User: The target is a transcriptional regulator from Nostocales: MAQNIGIEPMHPREFKKIHDTPIYLMHRLSGYPQATITHWLADESSTRYRQPKQHVLNHFGAIHRLLSSI
The starting design is an antibody Fv: VH: QVQLQQSGPELVRPGVSVKISCKGSGHNFTLYWMHWVRQSHVKSLEWIGVIDFFLGSANYNQRFKGKATMTVDKSSSTAYLELARLTSEDSAIYYCSRENLNGFNGLGYWGQGTTLTVSS VL: DIMLTQSPLSLPVSLGDQASISCRSSQGFPEYLDTIYLEWYLQKPGQSPKLLIYKASNRESGVPDRFSGSGSGTDFILKISRVEAEDLGVYYCFQIEFMPLTFGGGTKLEIK

Predicted complex (target, then binder):
């Protein structure tokens, strides 16, 4: 685990709920393709679901902290 | 009071380019995204794209890539839409619009529209 | 691209009537999403579009409570409980979930 710099990992689903964002805005904020984001947001029991890797969780956590500090 | 003031109507010949402006006032525009939308008799409302004032980063509707170029000038809170190689199919009213804040609650602010007429 | 198909294209009414306007999307919004980013706009003659409803059912500030939005999946409805003269014009639905953002073709609300 990287040193604790006050950034908590965040799943894209939690990010979308907290920030109340459509998928196109998640794409603009993160740079990830809309299709990729959609796979992360699918129901975990769905064959369409893909679990985000750790760096994705860290990335959304960092974006969340940036938006919360404004 | 947020206001979006667009440049005046344009009457032009086919083949030229035009640049439409949209000046924001009444709030700090560097934290917002500006949308461009056109309205024609044939296709009604079409979303052209969105650009932010912060980085000048734009996303275009694929149908307008090569036709439209969006830019911003932070210092004057002005967004620009440039349309290239105009044809009669580009005759429309062009709107700038800004989304509401606090939960992303739709396009609450609209310019008055800029009428573009392309005639031979 | 998500196509939004509105019906009817024209809706003649008498003042005081109830009106219903339909918007159908070519693709369902994903079922696991808690929020549906579908909006309704009214464009009165000679004016810019004006936001009425956001997130399928929330009224924008200043919009009368005779306007209500509902729907899920692919089917969305805007209802006007008692049409007034100021409600006349063209209504558009608009989706902002996926790029490119797309409008419906419009529904003209007009007097019989």
């Amino acid at each position: 685990m990287a040193q604790n710099i006050g950034i908590e990992p965040m799943h894209p689903r939690e990010f979308k709920k907290i920030h109340d964002t459509p998928i196109y805005l998640m794409h603009r904020l993160s740079g990830y393709p809309q299709a990729t984001i959609t796979h992360w947001l699918a129901d975990e029991s769905s064959t369409r679901y893909r679990q985000p890797k750790q760096h994705v969780l860290n990335h959304f956590g960092a974006i969340h902290r940036l938006l919360s500090s404004i | 009071q947020v206001q979006l003031q667009q440049s005046g109507p344009e009457l032009v010949r086919p083949g030229v380019s035009v640049k439409i402006s949209c000046k924001g006032s009444g709030h700090n525009f560097t934290l917002y995204w500006m949308h461009w939308v056109r309205q024609s008799h044939v296709k009604s409302l079409e979303w052209i794209g969105v650009i932010d004032f912060f980085l000048g980063s734009a996303n275009y509707n694929q149908r307008f890539k090569g036709k439209a170029t969006m830019t911003v000038d932070k210092s004057s809170s002005t967004a620009y839409l440039e349309l290239a190689r105009l044809t009669s199919e580009d005759s429309a009213i062009y709107y700038c619009s800004r989304e509401n804040l606090n939960g992303f609650n739709g396009l609450g602010y609209w310019g008055q529209g800029t009428t573009l007429t392309v005639s031979s | 691209d998500i196509m939004l198909t509105q019906s009817p294209l024209s809706l003649p009414v008498s003042l005081g009537d109830q009106a219903s306007i339909s918007c159908r999307s070519s693709q369902g919004f994903p079922e696991y999403l808690d929020t549906i980013y579908l909006e309704w706009y009214l464009q009165k003659p000679g004016q810019s579009p004006k936001l009425l409803i956001y997130k399928a059912s929330n009224r924008e500030s200043g919009v009368p409570d005779r306007f209500s939005g509902s729907g899920s999946g692919t089917d969305f409805i805007l209802k006007i409980s008692r049409v007034e003269a100021e409600d006349l014009g063209v209504y558009y639905c608009f989706q902002i979930e996926f790029m490119p953002l797309t409008f419906g073709g419009g529904t003209k609300l007009e007097i019989k």
How does it sit?

Expert: Numbering runs sequentially along the heavy chain (HC) and light chain (LC). HC CDR2 gathers around the target's helical Arg28, LC CDR1 and CDR2 meet its Asp20 loop, and LC CDR3 lies along Pro22 to Tyr24. All structures and binding changes here are computed, not measured. The best design so far serves as the template.

User: What do HC F104I, LC Y32K and LC Y37N do together? Phe104 packs against target Pro22 and Leu25, Tyr32 against Leu41 and Ala42, and Tyr37 hydrogen-bonds to Asp20 and Thr21.

Expert: Predicted binding is reduced, and no reliable pose emerges. Losing three aromatic rings probably costs packing, though their individual shares are unknown.

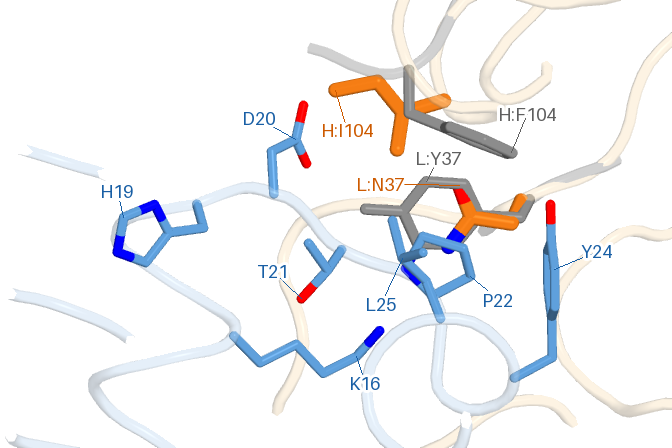
HC F104I and LC Y37N near target Asp20, Pro22 and Leu25, with old side chains gray, new ones orange and target residues blue. Here and below, any dashes link polar atoms that lie close in one sampled model; the description keeps to bonds found in a majority of the models.

User: And HC V50Y with LC F98E and M99N? Val50 touches target Arg28, Phe98 touches Ile23, and Met99's backbone bonds to Gln34.

Expert: The modelled interaction gets much weaker, leaving the pose uncertain. A charge beside hydrophobic Ile23 or crowding at Arg28 could be responsible.

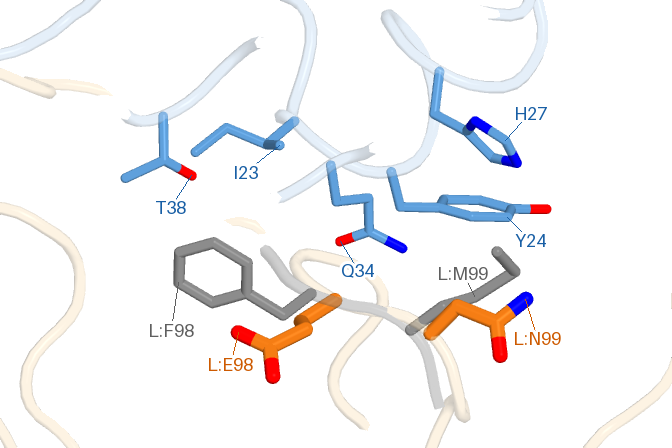
LC F98E and M99N near target Ile23 and Gln34.

User: HC Asn59 hydrogen-bonds to target Arg28. What about N59Y?

Expert: The predicted effect is negative. Tyr59 and HC Trp33 now pack against Arg28, but this apparently cannot repay the lost hydrogen bond.

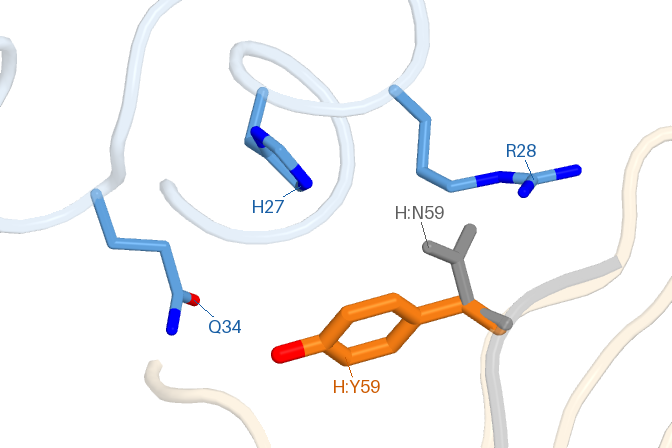
HC N59Y beside target Arg28.

User: LC Glu97 forms a salt bridge with target Lys16 and backbone bonds with Ile23 and Tyr24. How does E97M fare?

Expert: It is expected to reduce affinity, with no dependable pose. Methionine has similar reach but cannot pair with lysine, suggesting that the charge matters.

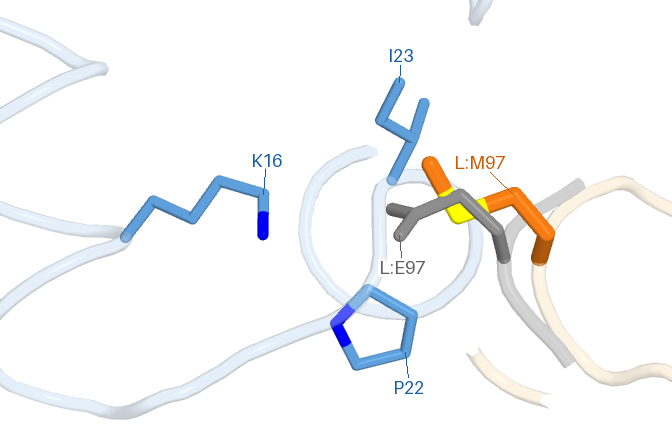
LC E97M near target Lys16, Pro22 and Ile23.

User: Suppose LC K55Y, E97W and M99I come together. Lys55 pairs with target Asp20, Glu97 with Lys16, and Met99 bonds to Gln34.

Expert: They are predicted to destabilize the complex greatly, and its arrangement becomes unclear. Removing two salt bridges at once is a plausible cause.

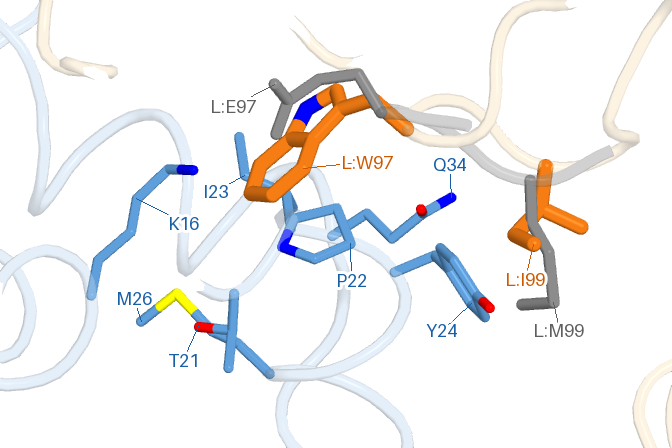
LC E97W and M99I, overlaid on the template's pose, near target Lys16 and Gln34.

User: LC Ile96 only grazes target Pro22 and Tyr24. What does I96L change?

Expert: Predicted binding is improved, and this becomes the template. Leu96 packs against Tyr24, while LC Met99 gains packing on Gln34. Branching farther from the backbone probably helps leucine reach the ring.

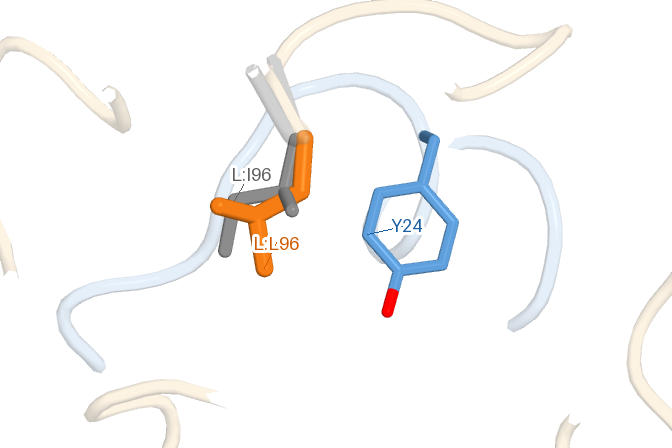
LC I96L beside target Tyr24.

User: What about HC D52S, where aspartate forms a salt bridge with target Arg28?

Expert: The predicted effect is strongly negative. Ser52 hardly reaches Arg28, and LC Met99 loses contact with His27. A short, neutral side chain seems a poor substitute for the arginine's charged partner.

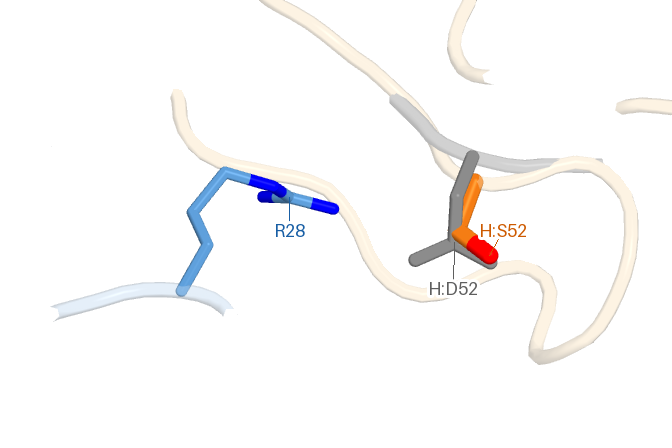
HC D52S beside target Arg28.

User: How about HC L31K with LC E97Y and L101M? Leu31 brushes target Ile70, Glu97 pairs with Lys16, and Leu101 rests against Tyr24.

Expert: Predicted binding is sharply reduced, without a trustworthy pose. Losing Glu97's charge may again contribute, although the other replacements could too.

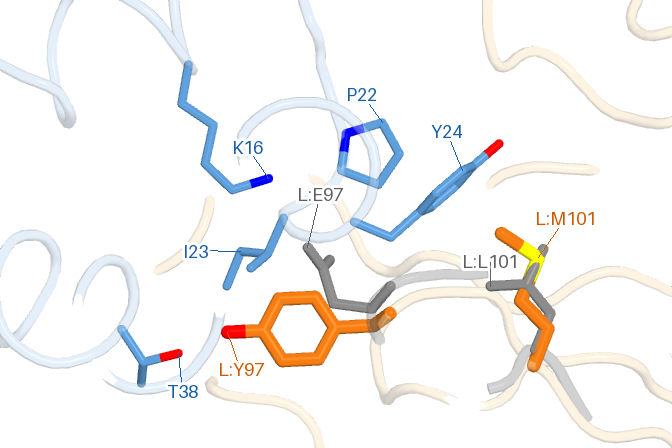
LC E97Y and L101M, overlaid on the template's pose, near target Lys16 and Tyr24.

User: LC Thr35 makes only slight contact with target Asp20. What happens with T35G?

Expert: The modelled interaction gets far weaker, and no pose is convincing. So small a contact doesn't explain this; glycine may loosen CDR1.

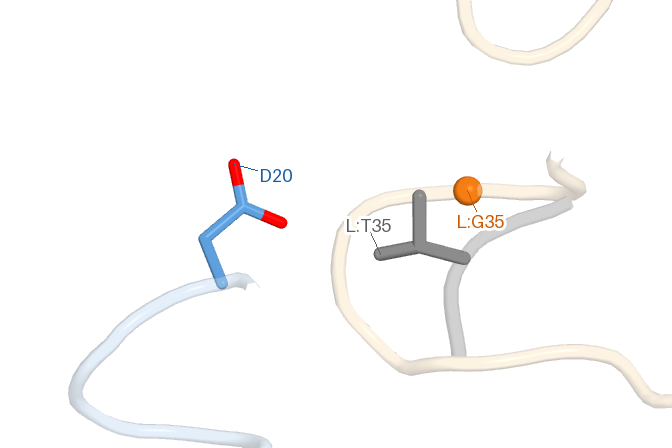
LC T35G, overlaid on the template's pose, near target Asp20.

User: And HC N102G, at a CDR3 residue with no consistent target contact?

Expert: It is predicted to destabilize the complex. Gly102 makes no lasting contact either, and LC Met99 loses its packing on Gln34. The effect is presumably indirect, perhaps through loop flexibility.

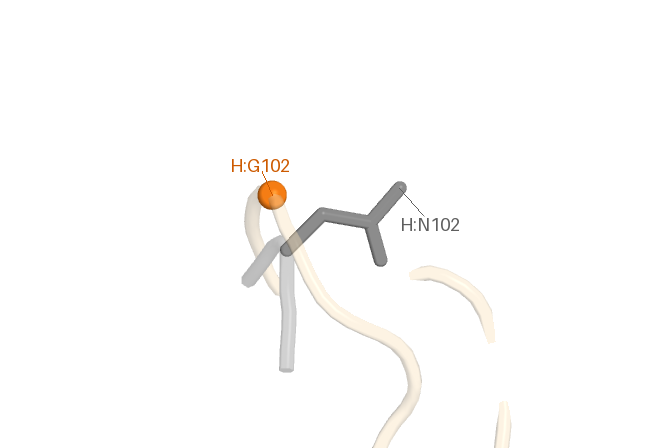
HC N102G, with no target residue close enough to draw.

User: Take HC V50L with LC T35W and L101I. Val50 meets target Arg28, Thr35 skims Asp20, and Leu101 meets Tyr24.

Expert: The combination is expected to reduce affinity substantially, and the pose is unresolved. Bulky tryptophan might crowd the Asp20 loop, but no replacement can be singled out.

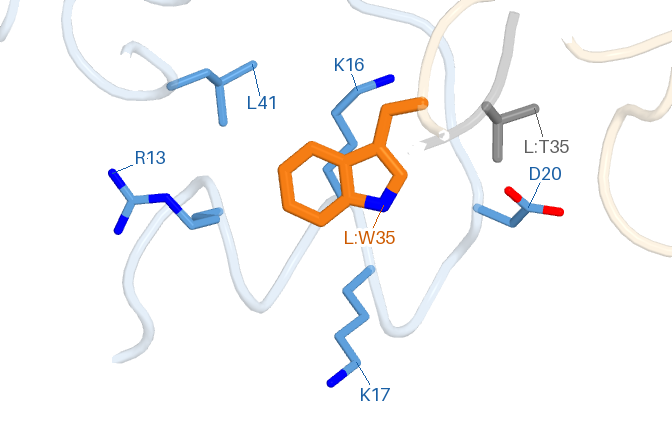
LC T35W near target Lys16, Lys17 and Asp20.

User: In the template, LC Met99 packs against target Tyr24, His27 and Gln34, with a backbone bond to Gln34. What does M99L do?

Expert: The predicted effect is positive, so it is carried forward. Leu99 keeps that bond and the Tyr24 and Gln34 packing, but leaves His27. Contacts alone don't explain the gain; the less flexible leucine may settle more readily.

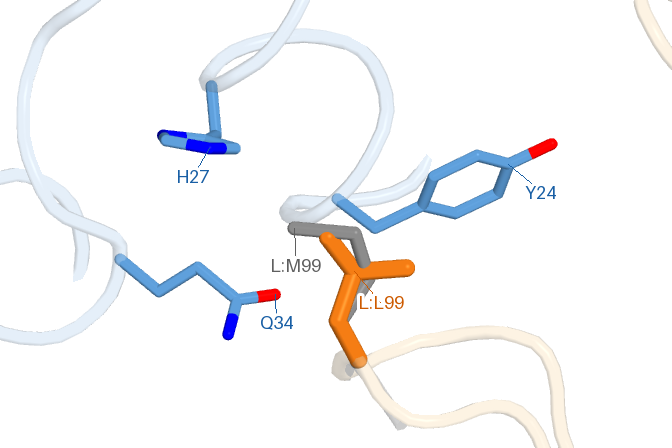
LC M99L among target Tyr24, His27 and Gln34.

User: What if that leucine, on target Tyr24 and Gln34, is replaced through LC L99P?

Expert: The modelled interaction weakens greatly, with no credible pose. Proline restricts the backbone and lacks an amide hydrogen, which could disrupt the bond to Gln34.

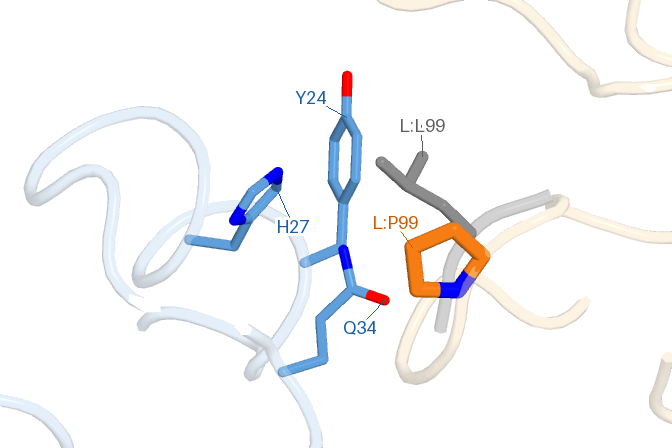
LC L99P near target Tyr24, His27 and Gln34.

User: What about HC W33L with LC T35N and Y37H? Trp33 covers target Leu25, Arg28 and Leu29, Thr35 grazes Asp20, and Tyr37 bonds to Asp20 and Thr21 while packing on Thr21 and Pro22.

Expert: Together they are expected to enhance affinity, and all three enter the template. Asn35 hydrogen-bonds to Asp20, and both it and LC Lys55 pack against that residue. His37 retains the bond to Asp20's backbone and the Pro22 contact, while Leu33 touches the target only lightly. A better polar fit around Asp20 may outweigh the lost packing, but no replacement is isolated.

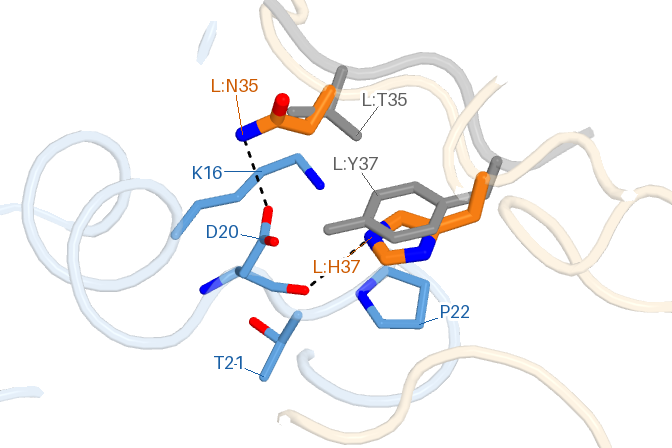
LC Y37H and T35N near target Asp20, Thr21 and Pro22.

User: And LC N35A, H37L and L96I? Asn35 and His37 hydrogen-bond to target Asp20, and Leu96 lies against Tyr24.

Expert: Predicted binding is heavily reduced, and the pose becomes doubtful. Neither alanine nor leucine can supply those side-chain hydrogen bonds, and L96I undoes an earlier gain, so both regions may contribute.

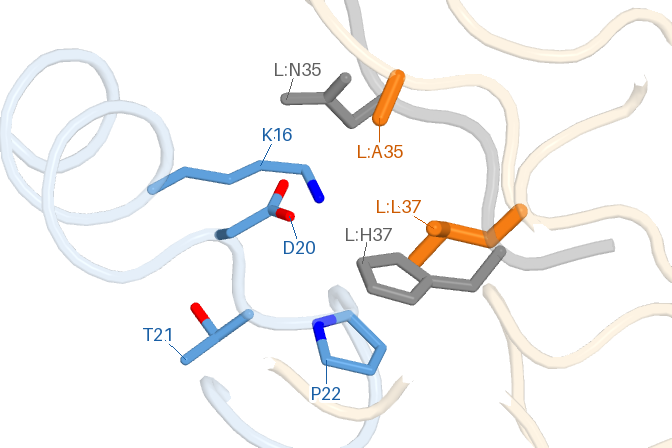
LC H37L and N35A near target Asp20 and Pro22.

User: Which design comes out best overall?

Expert: The one carrying HC W33L and LC T35N, Y37H, I96L and M99L. Its predicted binding is greatly improved over the start, with a confidently modelled interface.

Its sequence is: VH: QVQLQQSGPELVRPGVSVKISCKGSGHNFTLYLMHWVRQSHVKSLEWIGVIDFFLGSANYNQRFKGKATMTVDKSSSTAYLELARLTSEDSAIYYCSRENLNGFNGLGYWGQGTTLTVSS VL: DIMLTQSPLSLPVSLGDQASISCRSSQGFPEYLDNIHLEWYLQKPGQSPKLLIYKASNRESGVPDRFSGSGSGTDFILKISRVEAEDLGVYYCFQLEFLPLTFGGGTKLEIK

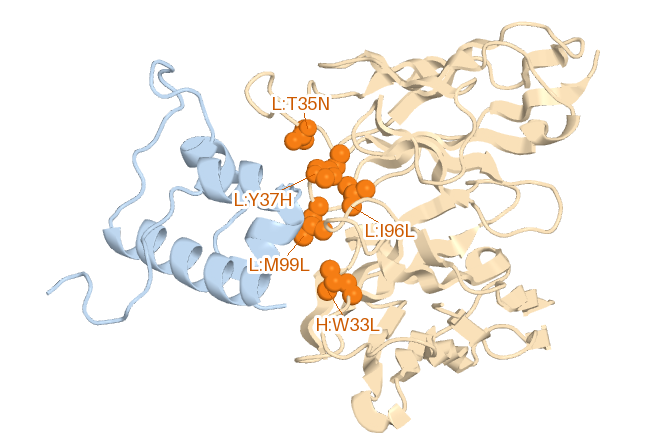
The final complex, with target pale blue, binder pale orange and changed side chains as orange spheres.

User: So what does this target want from a binder?

Expert: The predictions favor complementary charges: HC Asp52 for target Arg28, supported by HC Asn59's hydrogen bond, and LC Glu97 for Lys16. Around Asp20 they favor LC Lys55 with polar Asn35 and His37, though that evidence comes from combined replacements. Target Tyr24 suits leucines at LC 96 and 99, alongside Leu101. Aromatic HC Phe104, LC Tyr32 and LC Phe98 remain against Leu25, Leu41 and Ile23, respectively.

They disfavor neutralizing either acid, tyrosine at HC 59, proline at LC 99, and glycine at LC 35 or HC 102, even though those two positions start with little or no target contact.